# Mutating a minibinder against phosphatidylglycerophosphatase A

The target is phosphatidylglycerophosphatase A from Thermoactinomycetaceae.

Target sequence: MNHDCPKSGWIPLLYDHTLRLLAQRGVTLMDIAEIAYELQRPYNEHLKKDQCLTSVEQVLKKREIQHAIITGIALDVLAEEKRLPNPLQLMMEIDEPLYGLDEILALSITNVYGTIGLTSFGYLDKIKIGILRDLNNRTGNVHVFLDDLVAGVAAAASARIAHENPDMERYREEEIDLIDKKEEGA

Starting binder: SRRFLEMLYKAVYDQLKKEHGDDPDLEEVFKKMERLLEKYPDIDEEEFARKFMALIHEHHRIVNKKRQ

Modelled complex:
């Protein structure tokens, strides 16, 4: 089945292609939605996973986010196949400490969603929950971009849910006030 | 370690500030980060990330209530 150069129909094909790439790397939309659910359920006792799934779908429909995911997965796959030019191949194999492009790319996803997006991404970078645990524990794979991209989408979806929640609850399991009550002299 | 977290967030802050100019929400986020590190000098990265995310959600909740 030959396909000529696509024209104005790129956006629908790009969404489906993004989902296919994620699935090929072992990540479903529900995997990401469950992360967003865990991030937001302390602040929203009525939250349903279907709401989280819808939020993930809306995040992934943004073209710039599709571009980020396609780019990052392509780099991971090529690095695993040893097909990147040096020095990039080496930098990805050793996870070069000063290489921060994977985080910048994931932050481009969360940047649209404000400080909740930023801090949620920072949390997921350190605390691997859900599918992020599985990705983090795989051996013999290059995951320079995939982990950060999945965390970025989950953080973005979480922030989207938070911004749409007019009755956001106080976090029940964290002593938030200890710092805000420090005083006016700070 | 704590220095890594500080470095990462400050690098992101500087980049976002260059792209978006002065943003009071962004400045408040980093002030809360600094206060958290002052209050918990031995905090590890995981505990810091959890507390910081909770602080920002509470900040957003308060701000949203004022805006209705």
């Amino acid at each position: 089945m030959n396909h000529d150069c696509p024209k104005s129909g790129w956006i629908p094909l790009l969404y489906d292609h993004t989902l296919r790439l994620l699935a090929q790397r072992g990540v479903t939309l529900m995997d990401i939605a469950e992360i967003a659910y865990e991030l937001q359920r302390p602040y929203n006792e009525h939250l349903k996973k279907d709401q989280c799934l819808t939020s993930v779908e809306q995040v992934l429909k943004k073209r710039e986010i599709q571009h980020a995911i396609i780019t990052g997965i392509a780099l991971d796959v090529l690095a695993e196949e040893k097909r990147l030019p040096n020095p990039l191949q080496l930098m990805m194999e050793i996870d070069e400490p000063l290489y921060g492009l994977d985080e910048i790319l994931a932050l481009s996803i969360t940047n649209v969603y404000g400080t909740i997006g930023l801090t949620s991404f920072g949390y997921l970078d350190k605390i691997k929950i859900g599918i992020l645990r599985d990705l983090n524990n795989r051996t013999g794979n290059v995951h320079v971009f995939l982990d950060d991209l999945v965390a970025g989408v989950a953080a973005a979806a979480s922030a989207r849910i938070a911004h749409e929640n007019p009755d956001m609850e106080r976090y029940r399991e964290e002593e938030i006030d200890l710092i805000d009550k420090k005083e006016e002299g700070a | 370690s704590r220095r890594f977290l500080e470095m990462l967030y400050k690098a992101v802050y500087d980049q976002l500030k260059k792209e978006h100019g002065d943003d009071p929400d962004l400045e408040e986020v980093f002030k809360k980060m600094e206060r958290l590190l002052e209050k918990y000098p031995d905090i590890d990265e995981e505990e810091f990330a959890r507390k910081f995310m909770a602080l920002i959600h509470e900040h957003h909740r308060i701000v949203n209530k004022k805006r209705q």

All structures and binding changes described here are computational predictions, not experimental observations.

## Helix 1 and the far end of helix 3

The first change is Gln15Arg/Lys65Arg, and the predicted hold on the target is far tighter. Neither original residue has a steady contact. In binder helix 1, Arg15 now grazes target Asn111, Thr115 and Leu118, while Arg65 in helix 3 hydrogen-bonds to the backbone of target Met168. Arginine's long reach and several donors may help, but the pose also shifts, and neither mutation can take the credit alone. This variant becomes the parent, the design that further mutations build on.

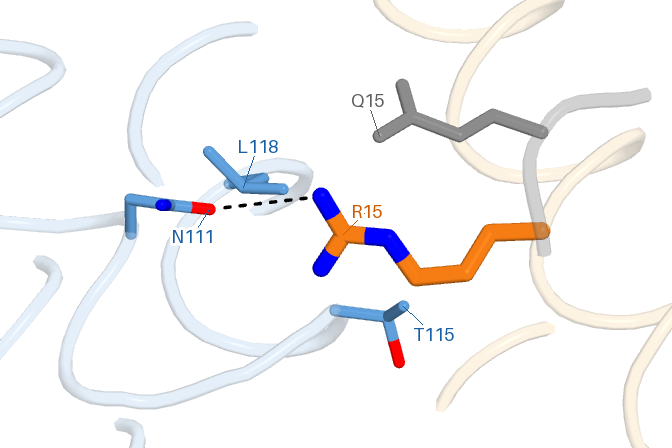
Gln15Arg near target Asn111, Thr115 and Leu118, with the old binder overlaid on the new pose, the old side chain gray, the new one orange and target residues blue. The close-ups each come from a single predicted structure, whose polar contacts are dashed; the description keeps to bonds found in a majority of the models.

If Asn64Arg is applied to this parent, predicted binding drops sharply. Binder Asn64 only brushes target Asn165 and Pro166, whereas arginine hydrogen-bonds to the former's backbone and rests against the latter. Binder Glu58 loses contact with target Tyr171, but the contacts hardly explain so large a drop. Asn64 stays.

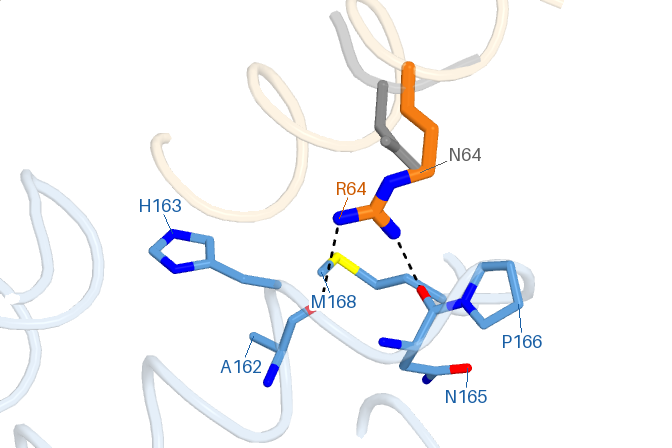
Asn64Arg beside target His163, Asn165, Pro166 and Met168.

## Around target Thr119

The Tyr9Met/Ile56Val variant is predicted to bind far worse. Binder Tyr9 hydrogen-bonds to the backbone of target Thr119 and Tyr123 and lies against Thr119 and Gly122. Methionine lacks both ring and hydroxyl and finds no steady partner. In a shifted pose, binder Val56 still meets target Ile116 and Thr119 and adds Thr115. That makes the lost tyrosine the likelier cause, though it is not tested alone. Neither mutation is kept.

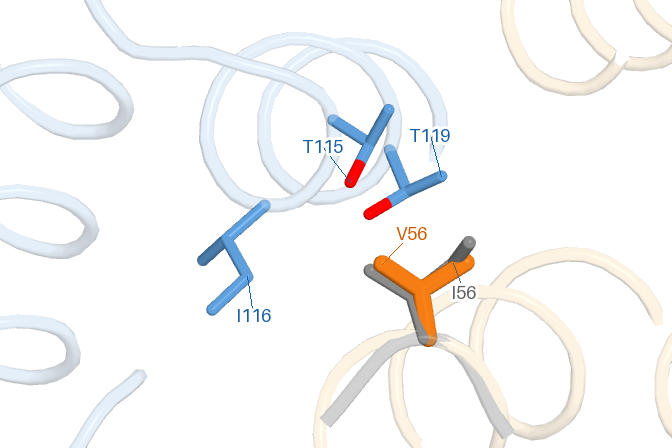
Ile56Val with target Thr115, Ile116 and Thr119.

In the modelled complex, Met53His is an affinity-enhancing change. Histidine gives up methionine's contact with target Leu39, keeps Thr119, Ser120 and Tyr123, and adds a hydrogen bond to Ser120. A polar ring plausibly suits this hydroxyl-rich patch. Binder helix 2 also gains salt bridges, from Lys32 to target Asp177 and from Arg35 to target Asp180. His53 joins the parent.

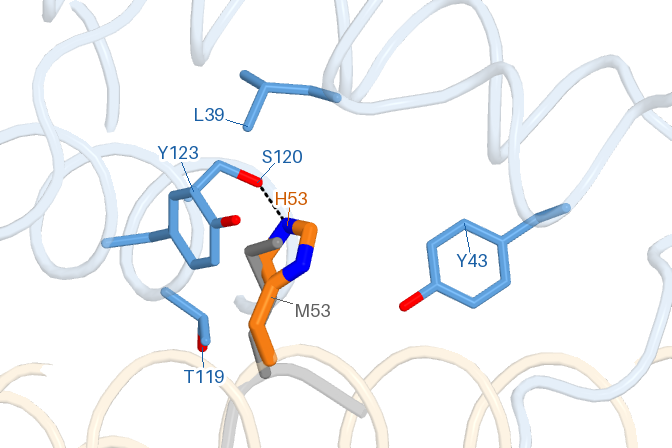
Met53His among target Leu39, Thr119, Ser120 and Tyr123.

## Along helix 3

The next change is Glu47Asp, and the computed hold is far looser. Neither side chain contacts the target steadily, so the effect is presumably indirect. Aspartate favors helices less than glutamate, and binder Tyr9 loses its hydrogen bond and packing with target Thr119, though a link between the two is uncertain. Glu47 stays.

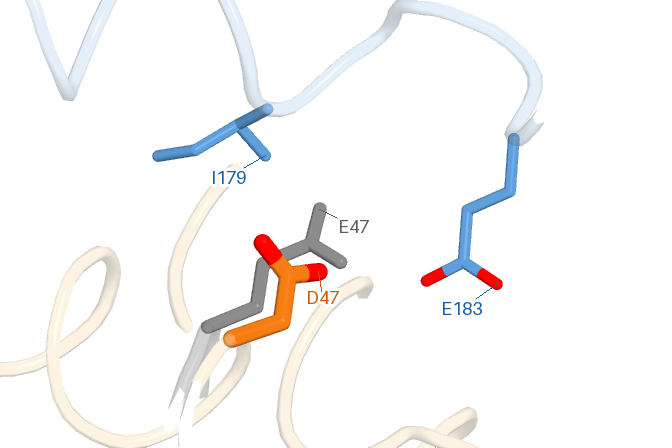
Glu47Asp with target Ile179 and Glu183.

If Glu46Met/His60Tyr is applied, binding is expected to fall steeply. In the parent, Glu46 touches target Ile127, while His60 nestles among target Ile116, His163 and Met168 and hydrogen-bonds to the Ala162 backbone. Tyrosine may be too large there, but the variant has no reliable pose to inspect, and either mutation could be responsible. Both are dropped.

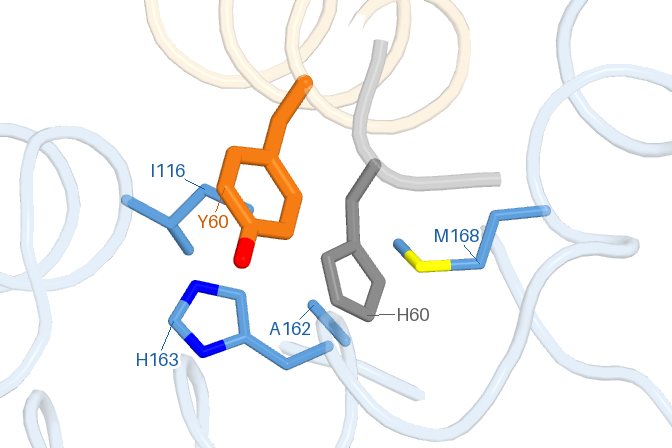
His60Tyr with target Ile116, Ala162, His163 and Met168.

For Glu58Tyr/Asn64Leu, the modelled interface binds far worse. Binder position 58 trades its salt bridge with target Arg170 for packing against Tyr171, Arg172 and Ile176. Binder Leu64, like the asparagine, makes only glancing contacts. The added packing may not repay the lost charge pair, although the two mutations are not separated. The parent stands.

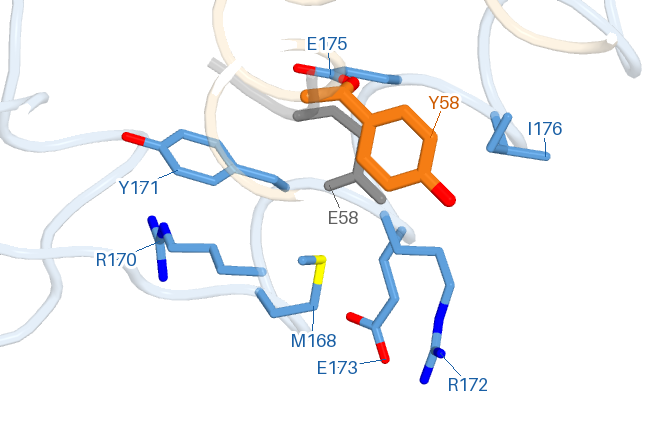
Glu58Tyr near target Arg170, Tyr171, Arg172 and Ile176.

## The binding faces of the three helices

In complex with the target, Leu8Phe is predicted to reduce affinity greatly. Phenylalanine keeps leucine's contacts with target Leu107 and Leu118 and adds Thr119. However, binder Phe4 loses target Phe121 and Asp125, and binder Leu5 loses target Gly122, suggesting that the bulkier ring unseats the start of helix 1. Leu8 stays.

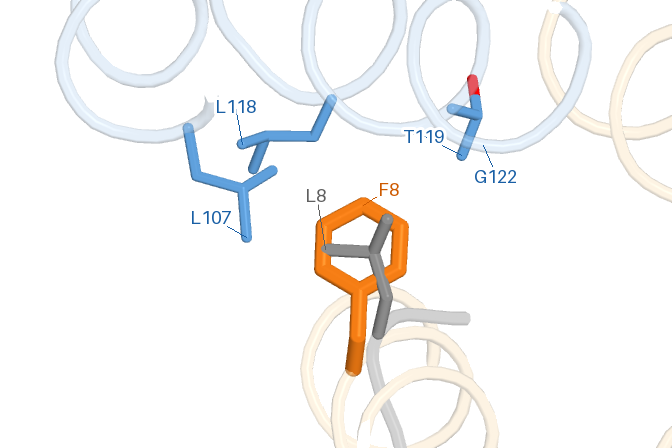
Leu8Phe with target Leu107, Leu118, Thr119 and Gly122.

With His57Asn/Glu58Leu as the change, the predicted hold is much looser. The parent's His57 hydrogen-bonds to target Gln40 and sits against Tyr43 and Met168, while its Glu58 pairs with target Arg170. Leucine cannot form that salt bridge, but without a trustworthy pose the new contacts are unknown. The pair is discarded.

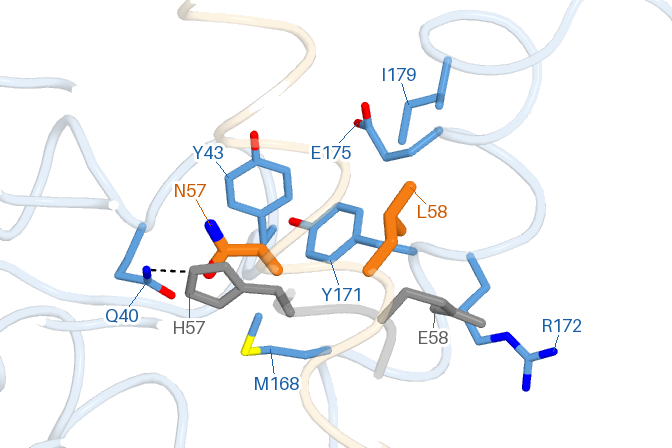
His57Asn/Glu58Leu with target Gln40, Tyr43, Met168 and Tyr171.

If Arg15Met/Arg35Met is applied, computed binding goes down sharply. Binder Met15 keeps arginine's contact with target Thr115 and adds Gly114 and Leu118, but binder Met35 forfeits the salt bridge to target Asp180 and has no steady replacement. Binder Tyr9 also lets go of target Thr119. These losses may outweigh the extra packing, and both arginines stay.

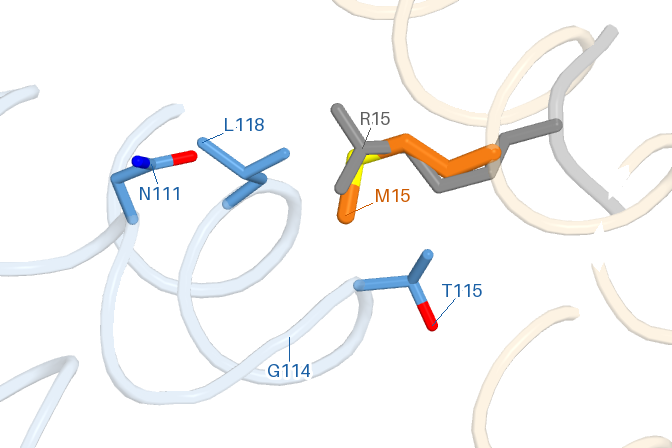
Arg15Met near target Asn111, Gly114, Thr115 and Leu118.

Repeated on the His53 parent, Tyr9Met/Ile56Val is predicted to bind far worse. The pair removes binder Tyr9's hydrogen-bonding hydroxyl and shortens the side chain lying across target Thr115, Ile116 and Thr119. This time no dependable pose emerges, so the contacts cannot be compared. The parent is unchanged.

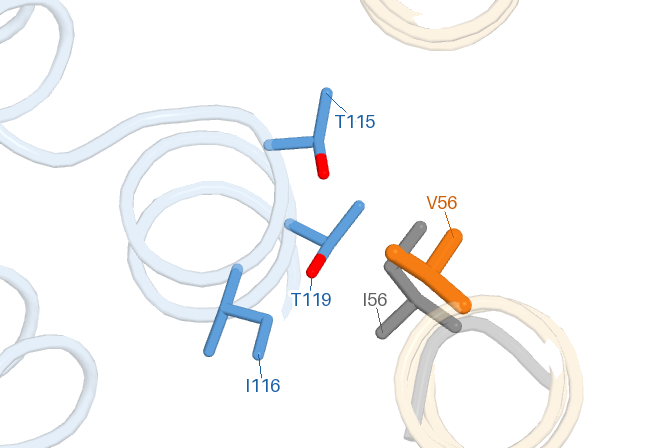
Ile56Val alongside target Thr115, Ile116 and Thr119.

In the modelled complex, His57Arg/His60Leu is strongly affinity-reducing. Binder Arg57 keeps the hydrogen bond to target Gln40 and adds a salt bridge to Glu169. Binder Leu60 touches target Ala162 and His163 but loses Ile116, Met168 and the backbone hydrogen bond. The links from binder His53 to target Ser120 and from binder Glu58 to target Arg170 also vanish, so the new charge pairing seems a poor trade for the existing polar network. Both histidines stay.

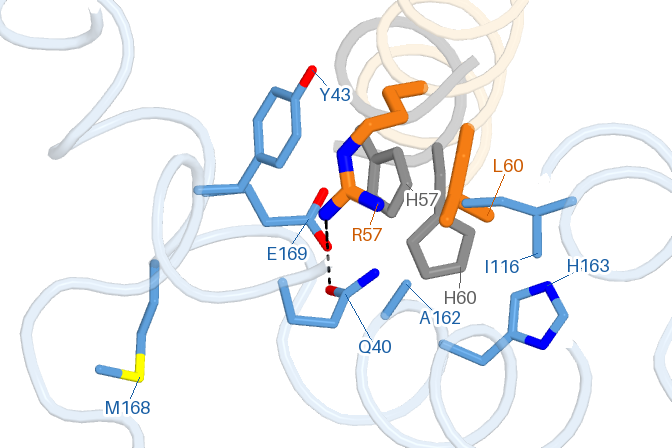
His57Arg/His60Leu among target Gln40, Tyr43, Ala162, His163 and Glu169.

## Around target Leu107

When the change is Leu8Val, the predicted hold is looser. The shorter valine only skims target Leu107 and Leu118, where leucine packs, and binder Phe4 and Leu5 lose the same contacts as with Leu8Phe. Since both a larger and a smaller side chain fare worse, shape probably matters here as well as hydrophobicity. Leu8 is retained.

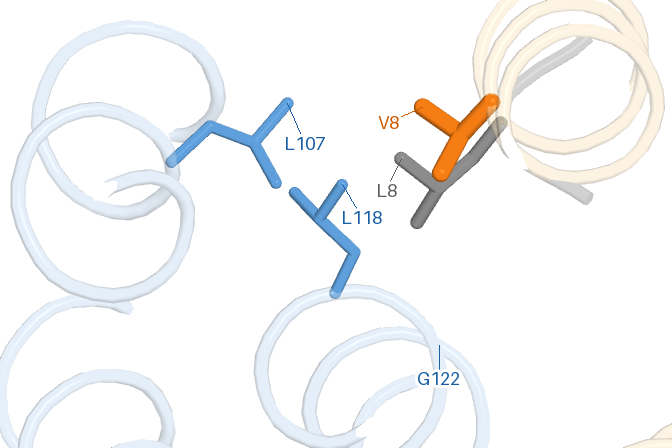
Leu8Val with target Leu107, Leu118 and Gly122.

If Phe4Arg is applied, binding is expected to go far down. Binder Phe4 lies against target Glu103, Leu107, Phe121 and Asp125, whereas arginine offers only a salt bridge to Glu103. Binder Tyr9 also loses target Thr119 and Gly122. A charge pair apparently cannot replace the ring's broad packing, and Phe4 stays.

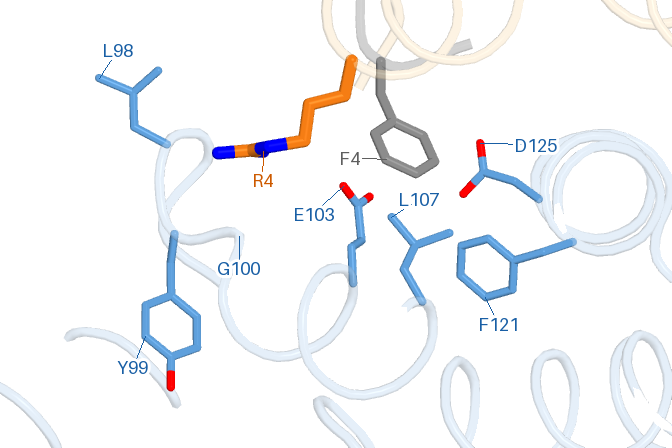
Phe4Arg near target Glu103, Leu107, Phe121 and Asp125.

## Around target Gln40

For His57Asn alone, the interface is predicted to bind far worse. Asparagine keeps both the hydrogen bond to target Gln40 and the packing with Tyr43 and Met168. Elsewhere, binder His60 gains packing with target Ala162, and binder Lys39 loses packing with target Glu183. The ring may fill the site better, but the contacts do not explain the drop. His57 stays.

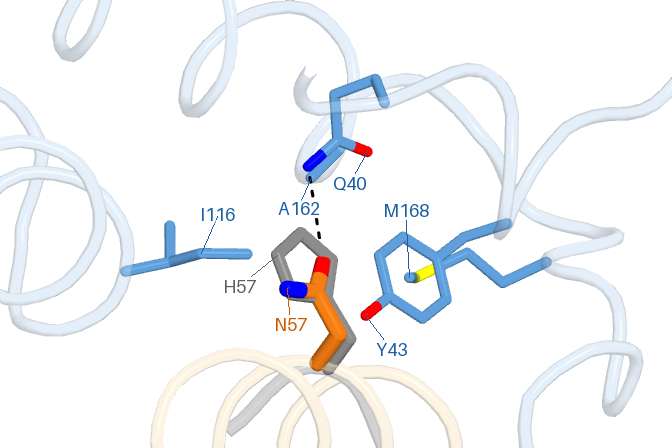
His57Asn with target Gln40, Tyr43 and Met168.

## The interface as a whole

The best design is Gln15Arg/Met53His/Lys65Arg, which has a confidently modelled interface and is predicted to bind far better than the starting binder.

Final sequence: SRRFLEMLYKAVYDRLKKEHGDDPDLEEVFKKMERLLEKYPDIDEEEFARKFHALIHEHHRIVNRKRQ

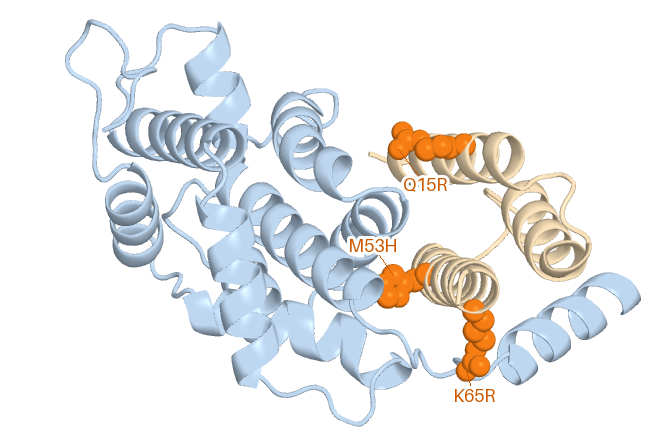
The final complex, with the target pale blue, the binder pale orange and the Gln15Arg, Met53His and Lys65Arg side chains as orange spheres.

The predictions favor a binder whose helices 1 and 3 cover the target surface from Leu107 to Tyr123. On binder helix 1, that means an aromatic ring at 4, leucine at 8 and probably a hydrogen-bonding tyrosine at 9. On helix 3, they favor histidine at 53, facing target Ser120, and at 57, facing target Gln40. Binder Ile56 and His60 also look worth keeping, as do Arg15 and Arg65, although this evidence comes from paired mutations and Arg65 has no steady contact in the final model.

Around that core, the favored design pairs charges: binder Lys32, Arg35 and Lys39 meet target Asp177, Asp180 and Glu183, and binder Glu58 meets target Arg170. The predictions argue against resizing binder Leu8, putting arginine at 4 or 64, or shortening Glu47, and, less directly, against exchanging salt bridges for hydrophobic side chains.